# Mutating a minibinder against a SnoaL-like domain-containing protein

The binder covered a largely nonpolar surface of its target, a SnoaL-like domain-containing protein, where a loop and its flanking strands lay between a helix bearing basic side chains and the C-terminal helix. All structures, and all verdicts on whether a mutation strengthened, weakened or preserved binding, were computed rather than measured.

Target sequence: MTTQTSARELAETYFRAWEAGDFDTMRGLLADDVDFVGALGTARGTEEALAGLRGLGKVLEKIDVKVRVAEGDEVITWFDLCTAVAPPAPTANWMHVAHGKIARIRVTFDPRGLLEGFAKSS

Starting minibinder, 74 residues: SRFRRIKREFLRLLKEAIEREGGDKAEVKRAVRRAMRRRFDRDEASDELIEDLVELFFGFIDLAQLYRIAREYQ

In silico complex, binder last:
């Protein structure tokens, strides 16, 4: 029986790599046709998703994970998104894994703080 | 601060680019990049800084939200 990387392990690596700015590792985790839908917008495919992760990564200070629940190919991570431009935002990230890759990502949080922070520097 | 001034100018140029180029995000992105490079000397705003701003705003934020940001926070 071959050992496969679990959905939980893929999610753990994703958040660790993003926080470290390791986008080469992140590229390896994402399906070529990954479908990302988040509170600020969407991305289709690896390169669009990475562009968004790089962008938000510019202001990212910490990913403060509170709870992670995994069942089969689904994993949900609840965390505080800590950025330089807004108060911490409670965030839910839901991933679906297919063929050993992250194929679908859904993210929800209240984007108003980040949108204001991107526009203002107070 | 210098960064806040550069970001404010980025938002102004973003608004103009959306109004001129319409609904094609890739065309708006290229137009903003070009306008920023024309507006600032490289010692004022490095290529890396301009690309950081482009990546920050054009990554996950769809064009409708970009226009709202650019209009509201002038």

In the starting model, binder Phe60 sat among target Phe36, Ala49, Gly52 and Leu53, and the backbones of binder Phe60 and Asp62 hydrogen-bonded to those of target Gly41 and Leu40, respectively. Binder Leu56, Phe57 and Ile61 gathered around target Phe118, while binder Asp52 and Glu55 formed salt bridges with target Lys58. The binder's fourth helix laid Ile69 and Tyr73 against the target's C-terminal helix.

Each mutant was made from the incumbent, the best binder up to that point.

## Lys7→Tyr

Lys7→Tyr, in the first helix, was predicted to destabilize the complex. The lysine had hydrogen-bonded to the backbone of target Phe118. Losing that bond may have mattered, but the mutant could not be placed reliably, leaving the tyrosine's contacts unknown. The starting design remained the incumbent.

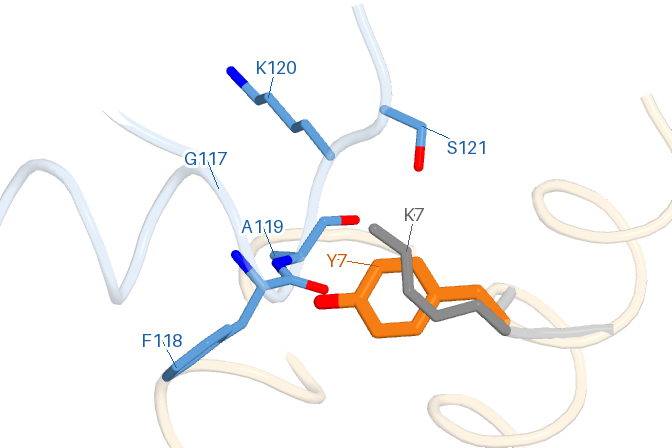
Lys7→Tyr laid onto the earlier pose near target Phe118 and Ser121, with the old side chain gray, the new one orange and target residues blue. The close-ups each come from a single predicted structure, whose polar contacts are dashed; only those that persist from model to model count as bonds in the text.

## Arg4→Ser/Gln65→Leu

Arg4→Ser/Gln65→Leu was predicted to be harmless but no improvement, and was not kept. In the fourth helix, Leu65 rested against target Leu40 and Leu115, which the glutamine had only grazed. Position 4 stayed in marginal contact with the target's C-terminus. The added nonpolar packing brought no net gain in this pairing.

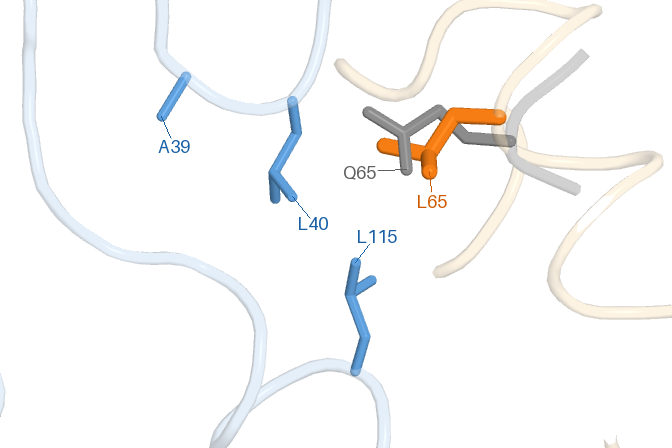
Gln65→Leu beside target Ala39, Leu40 and Leu115.

## Lys7→Tyr/Gln65→Tyr/Arg68→Ile/Glu72→Ala

The calculation favored Lys7→Tyr/Gln65→Tyr/Arg68→Ile/Glu72→Ala, which became the incumbent. Tyr7 preserved the hydrogen bond to the backbone of target Phe118 and also leaned on target Ser121. Tyr65 covered target Leu40 and Leu115, a nonpolar patch suited to a broad ring. Ile68, like the arginine, made no lasting contact, and Ala72 just brushed target Ala119.

Elsewhere, target Phe118 gained binder Ile69 as a partner and lost binder Ile61. Binder Tyr73 left target Glu116 and Lys120 and hydrogen-bonded to the backbone of target Ser121. Since Lys7→Tyr alone had been disfavored, its effect apparently depended on the accompanying mutations, though none could be credited individually.

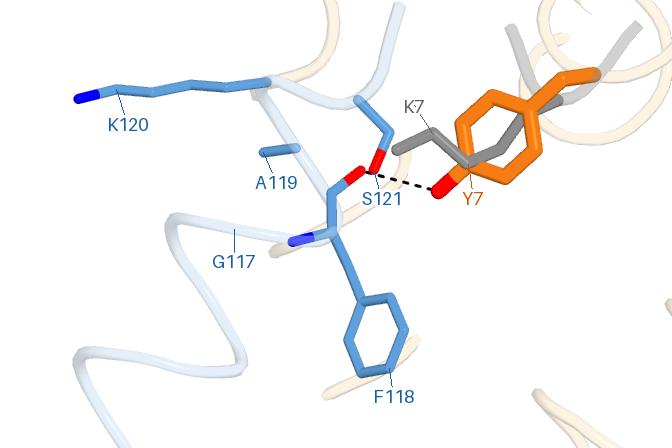
Lys7→Tyr with target residues Gly117 through Ser121.

## Tyr7→Leu

Tyr7→Leu was computed to be highly unfavorable and was discarded. Tyr7 had reached both the backbone of target Phe118 and target Ser121, whereas the mutant had no dependable binding mode. Leucine is shorter and its side chain cannot form hydrogen bonds, so it probably could not hold the target's C-terminal end in the same way.

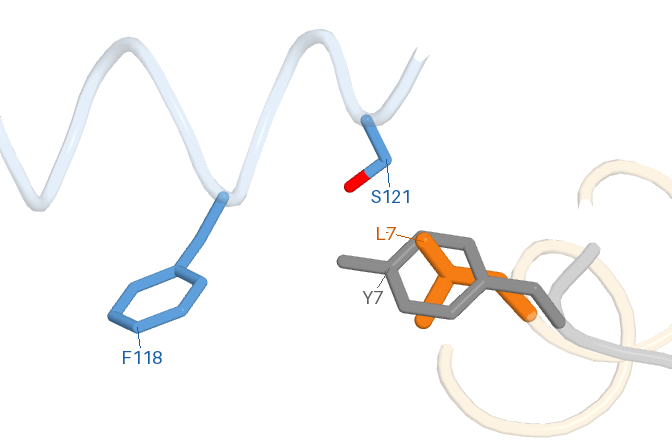
Tyr7→Leu near target Phe118 and Ser121.

## Phe3→Glu/Glu27→Ala/Asp62→Glu/Tyr65→Gln

Phe3→Glu/Glu27→Ala/Asp62→Glu/Tyr65→Gln was predicted to destabilize the complex greatly, so the incumbent stood. The mutant's placement was uncertain. Binder Phe3 and Glu27 had made no persistent contact, and Asp62 had bonded to target Leu40 through backbone atoms that glutamate also has. Removing the Tyr65 ring from target Leu40 and Leu115 was one plausible cause, although an altered binder loop could also have contributed.

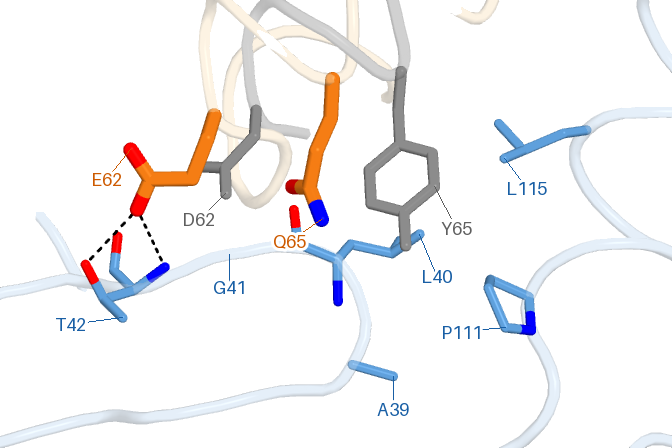
Asp62→Glu/Tyr65→Gln near target Ala39, Leu40, Gly41 and Leu115.

## Glu55→Gln/Leu56→His/Gly59→Leu/Ile69→Tyr

The calculation strongly disfavored Glu55→Gln/Leu56→His/Gly59→Leu/Ile69→Tyr, and it was dropped. No convincing complex emerged, and any of the mutations could have been responsible. Gln55 lacked the charge that had paired with target Arg54 and Lys58, and His56 put a polar ring where leucine had met target Val59 and Phe118. Binder Gly59 had skimmed target Glu48, Ala51 and Gly52, perhaps leaving little room for leucine. Tyr69 added bulk where isoleucine had fitted against target Leu115 and Phe118.

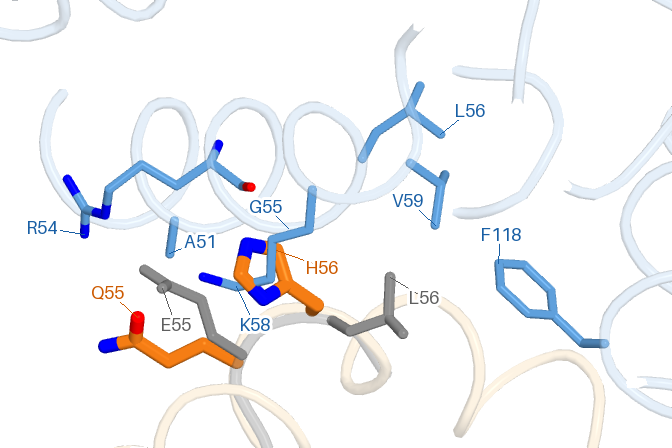
Glu55→Gln/Leu56→His laid onto the earlier pose, with target Arg54, Lys58, Val59 and Phe118.

## Arg4→Gly/Tyr65→Gly

Arg4→Gly/Tyr65→Gly was predicted to be very harmful and went no further. In the incumbent, Arg4 had lain against target Ser122 and Tyr65 against target Leu40 and Leu115. Glycine offers no side chain for either contact and tends to loosen helices, which may explain why no clear bound arrangement was found.

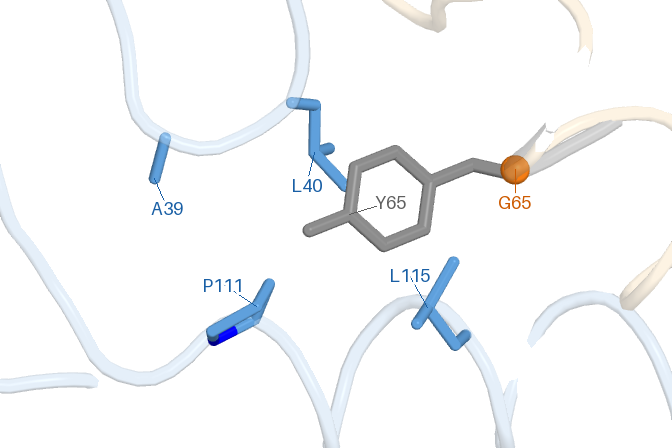
Tyr65→Gly superimposed on the earlier pose near target Leu40 and Leu115.

## Tyr7→Leu/Arg42→Pro/Tyr65→Thr/Ala72→Glu

Tyr7→Leu/Arg42→Pro/Tyr65→Thr/Ala72→Glu was computed to be far less favorable than the incumbent and was set aside. Its position on the target was unresolved. Tyr7→Leu had already been damaging alone and could have sufficed, while threonine offered target Leu40 and Leu115 less surface than tyrosine had. Binder Arg42, in a loop, had made no regular contact, and Ala72 only a faint one with target Ala119.

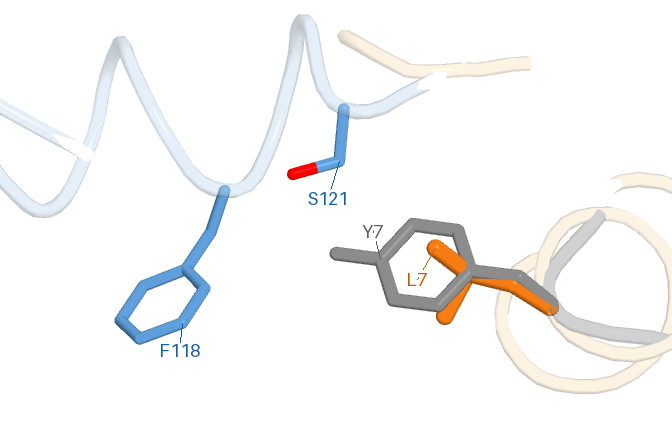
Tyr7→Leu laid onto the earlier pose beside target Phe118 and Ser121.

## Phe3→Tyr/Tyr65→Leu

A large destabilization was predicted for Phe3→Tyr/Tyr65→Leu, leaving the incumbent in place. The modelled geometry was too uncertain to interpret. Leu65 had reached target Leu40 and Leu115 in an earlier mutant, but nonpolar character alone may not have replaced the tyrosine ring here. Binder Phe3 had no stable target partner, though an effect of its mutation could not be excluded.

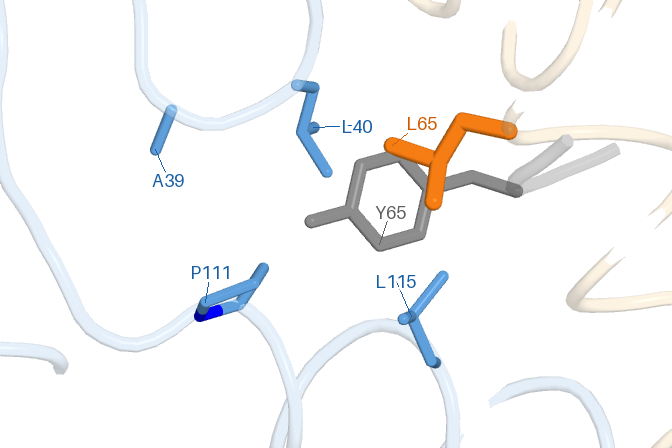
Tyr65→Leu with target Ala39, Leu40, Pro111 and Leu115.

## Ile61→Tyr/Ala72→Phe

Ile61→Tyr/Ala72→Phe was heavily disfavored by the calculation and was not retained. Ile61, in the binder's interface loop, had nestled against target Leu40, and Ala72 had sat at the edge of target Ala119. Either aromatic replacement might have crowded the interface, but there was no trustworthy structure to confirm a clash.

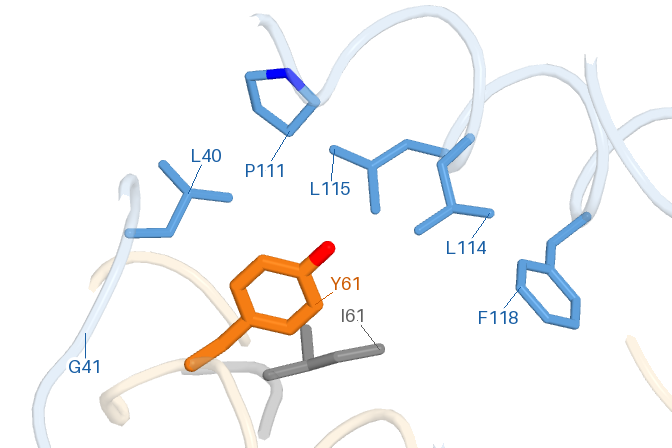
Ile61→Tyr among target Leu40, Leu114, Leu115 and Phe118.

## Tyr7→Leu/Val28→Ile/Glu55→Asp/Leu56→Phe

Tyr7→Leu/Val28→Ile/Glu55→Asp/Leu56→Phe was predicted to be severely harmful and was rejected. It lacked a well-defined binding mode, as Tyr7→Leu alone had, so little could be learned about the other mutations. Asp55 shortened the acid that had reached target Arg54 and Lys58, and Phe56 enlarged the side chain facing target Val59 and Phe118. Val28, in the binder's second helix, had no consistent contact.

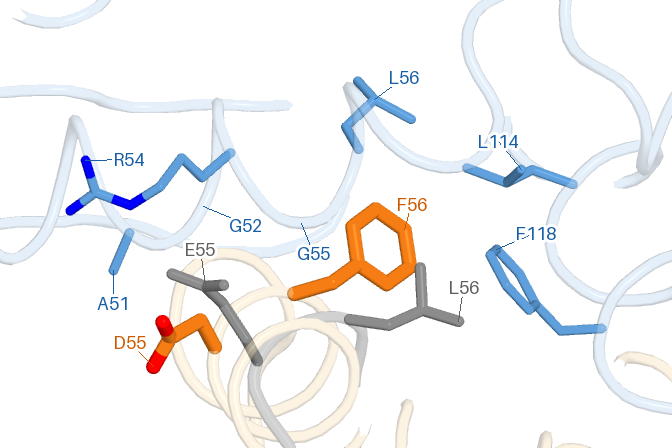
Glu55→Asp/Leu56→Phe near target Arg54, Gly55 and Phe118.

## Tyr73→Ala

Tyr73→Ala was predicted to stabilize the complex greatly and gave the new incumbent. Near the end of the fourth helix, alanine kept the contact with target Ala119 but gave up the hydrogen bond to the backbone of target Ser121. Binder Ile61 regained target Phe118 in this model. The smaller side chain may have let the binder seat more comfortably, outweighing a hydrogen bond at the rim, where water competes for polar groups.

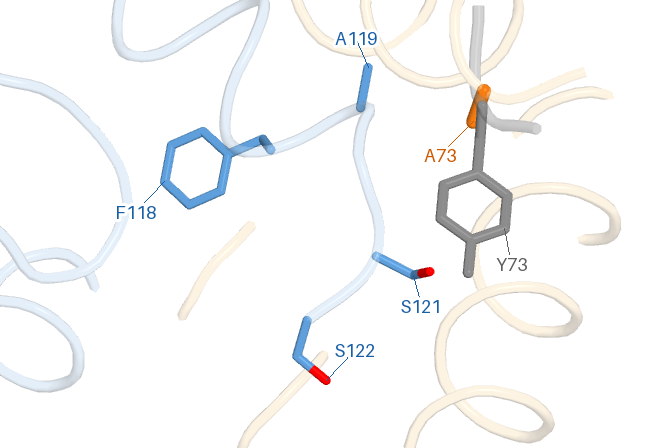
Tyr73→Ala beside target Phe118, Ala119, Ser121 and Ser122.

## Leu49→Glu/Ala64→Arg

Leu49→Glu/Ala64→Arg was computed to be favorable and was carried forward. Neither position, in the third and fourth helices respectively, engaged the target steadily before or after, and binder Asp62 lost a contact with target Gly41. The contacts did not explain the gain. Charged residues may simply have suited the binder's own surface better.

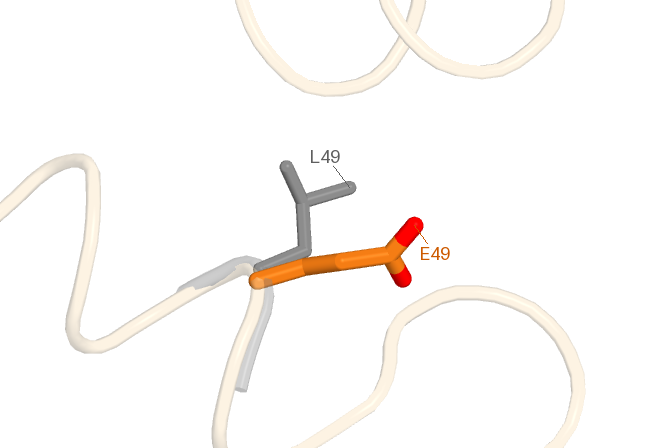
Leu49→Glu, with no target residue close enough to be drawn.

## Glu55→Asp/Ile61→Arg/Tyr65→Gln/Ile69→Val

The calculation sharply disfavored Glu55→Asp/Ile61→Arg/Tyr65→Gln/Ile69→Val, and the incumbent was unchanged. The mutant could not be positioned with confidence. Binder Ile61, Tyr65 and Ile69 had together covered target Leu40, Leu115, Phe118 and Ala119, and charged, polar or smaller replacements probably matched that nonpolar surface poorly. The shorter Asp55 may also have strained the salt bridge to target Lys58.

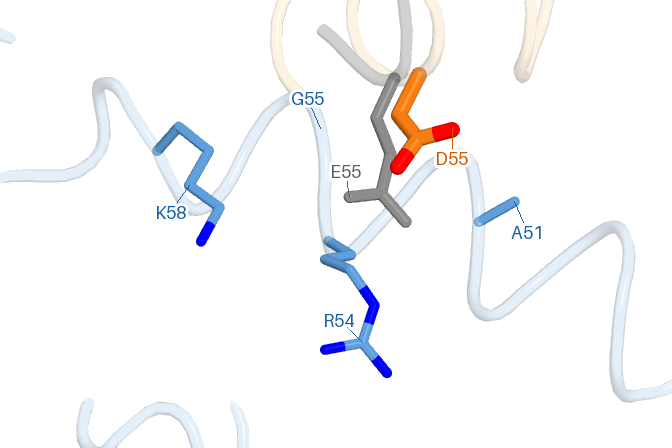
Glu55→Asp with target Ala51, Arg54, Gly55 and Lys58.

## Tyr7→Phe/Asp62→Leu

Tyr7→Phe/Asp62→Leu was predicted to destabilize the complex substantially and was not adopted. Phe7 lay against target Phe118, Ser121 and Ser122 but, lacking the hydroxyl, lost the hydrogen bond to the Phe118 backbone. Leu62 kept the backbone bond to target Leu40 and added contact with target Gly41, while binder Leu56 gained target Gly55. The extra packing apparently did not make up for losing the hydroxyl, the loop aspartate or both.

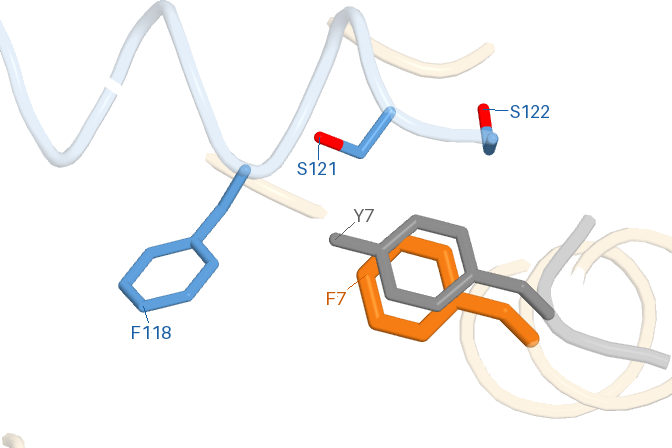
Tyr7→Phe near target Phe118, Ser121 and Ser122.

## Arg8→Lys/Ala73→Trp

Arg8→Lys/Ala73→Trp was computed to be very unfavorable and was discarded. Lys8, in the first helix, lost the arginine's contact with target Ser122. Trp73 spread over target Ala119, Lys120 and Ser121, touching more of the target than alanine had. A cost for bulk at position 73 would agree with Tyr73→Ala, although the two mutations here were not separated.

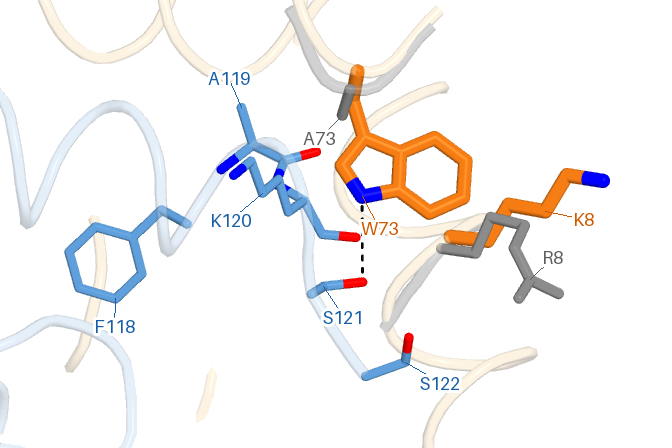
Arg8→Lys/Ala73→Trp with target residues Phe118 through Ser122.

## The final design and the target's preferences

The best design was the incumbent established by Leu49→Glu/Ala64→Arg. It carried Lys7→Tyr/Leu49→Glu/Ala64→Arg/Gln65→Tyr/Arg68→Ile/Glu72→Ala/Tyr73→Ala and was predicted to form a far more favorable complex than the start.

Final sequence: SRFRRIYREFLRLLKEAIEREGGDKAEVKRAVRRAMRRRFDRDEASDEEIEDLVELFFGFIDLRYLYIIARAAQ

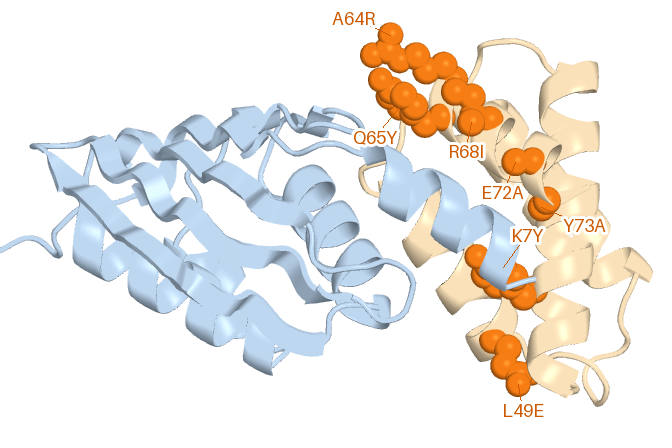
The whole final complex, with the target pale blue, the binder pale orange and side chains that differ from the start as orange spheres.

The predictions favored a nonpolar core with polar anchors. Binder Phe60 occupied the site around target Phe36 and Leu53, Phe57 met target Phe118, and Asp52 paired with target Lys58. These residues were never mutated, so their roles rested on the models alone. The binder backbone at positions 60 and 62 hydrogen-bonded to the target's loop.

The clearest preferences, supported by single mutations, were for a small residue at binder position 73, facing target Ala119, and for tyrosine over leucine at position 7, where it could hydrogen-bond to the backbone of target Phe118. That tyrosine was favored only alongside the altered fourth helix. Combined mutations suggested keeping binder Tyr65 over target Leu40 and Leu115, aliphatic side chains at binder Leu56, Ile61 and Ile69, a tiny residue at position 59, and glutamate at position 55 to reach target Lys58. Outside the interface, charges at binder positions 49 and 64 were favored as a pair.

The predictions argued against designs that removed the Tyr7 hydroxyl, put polar or oversized groups in the nonpolar core, or carried a large ring at position 73, even when the larger side chain touched more of the target.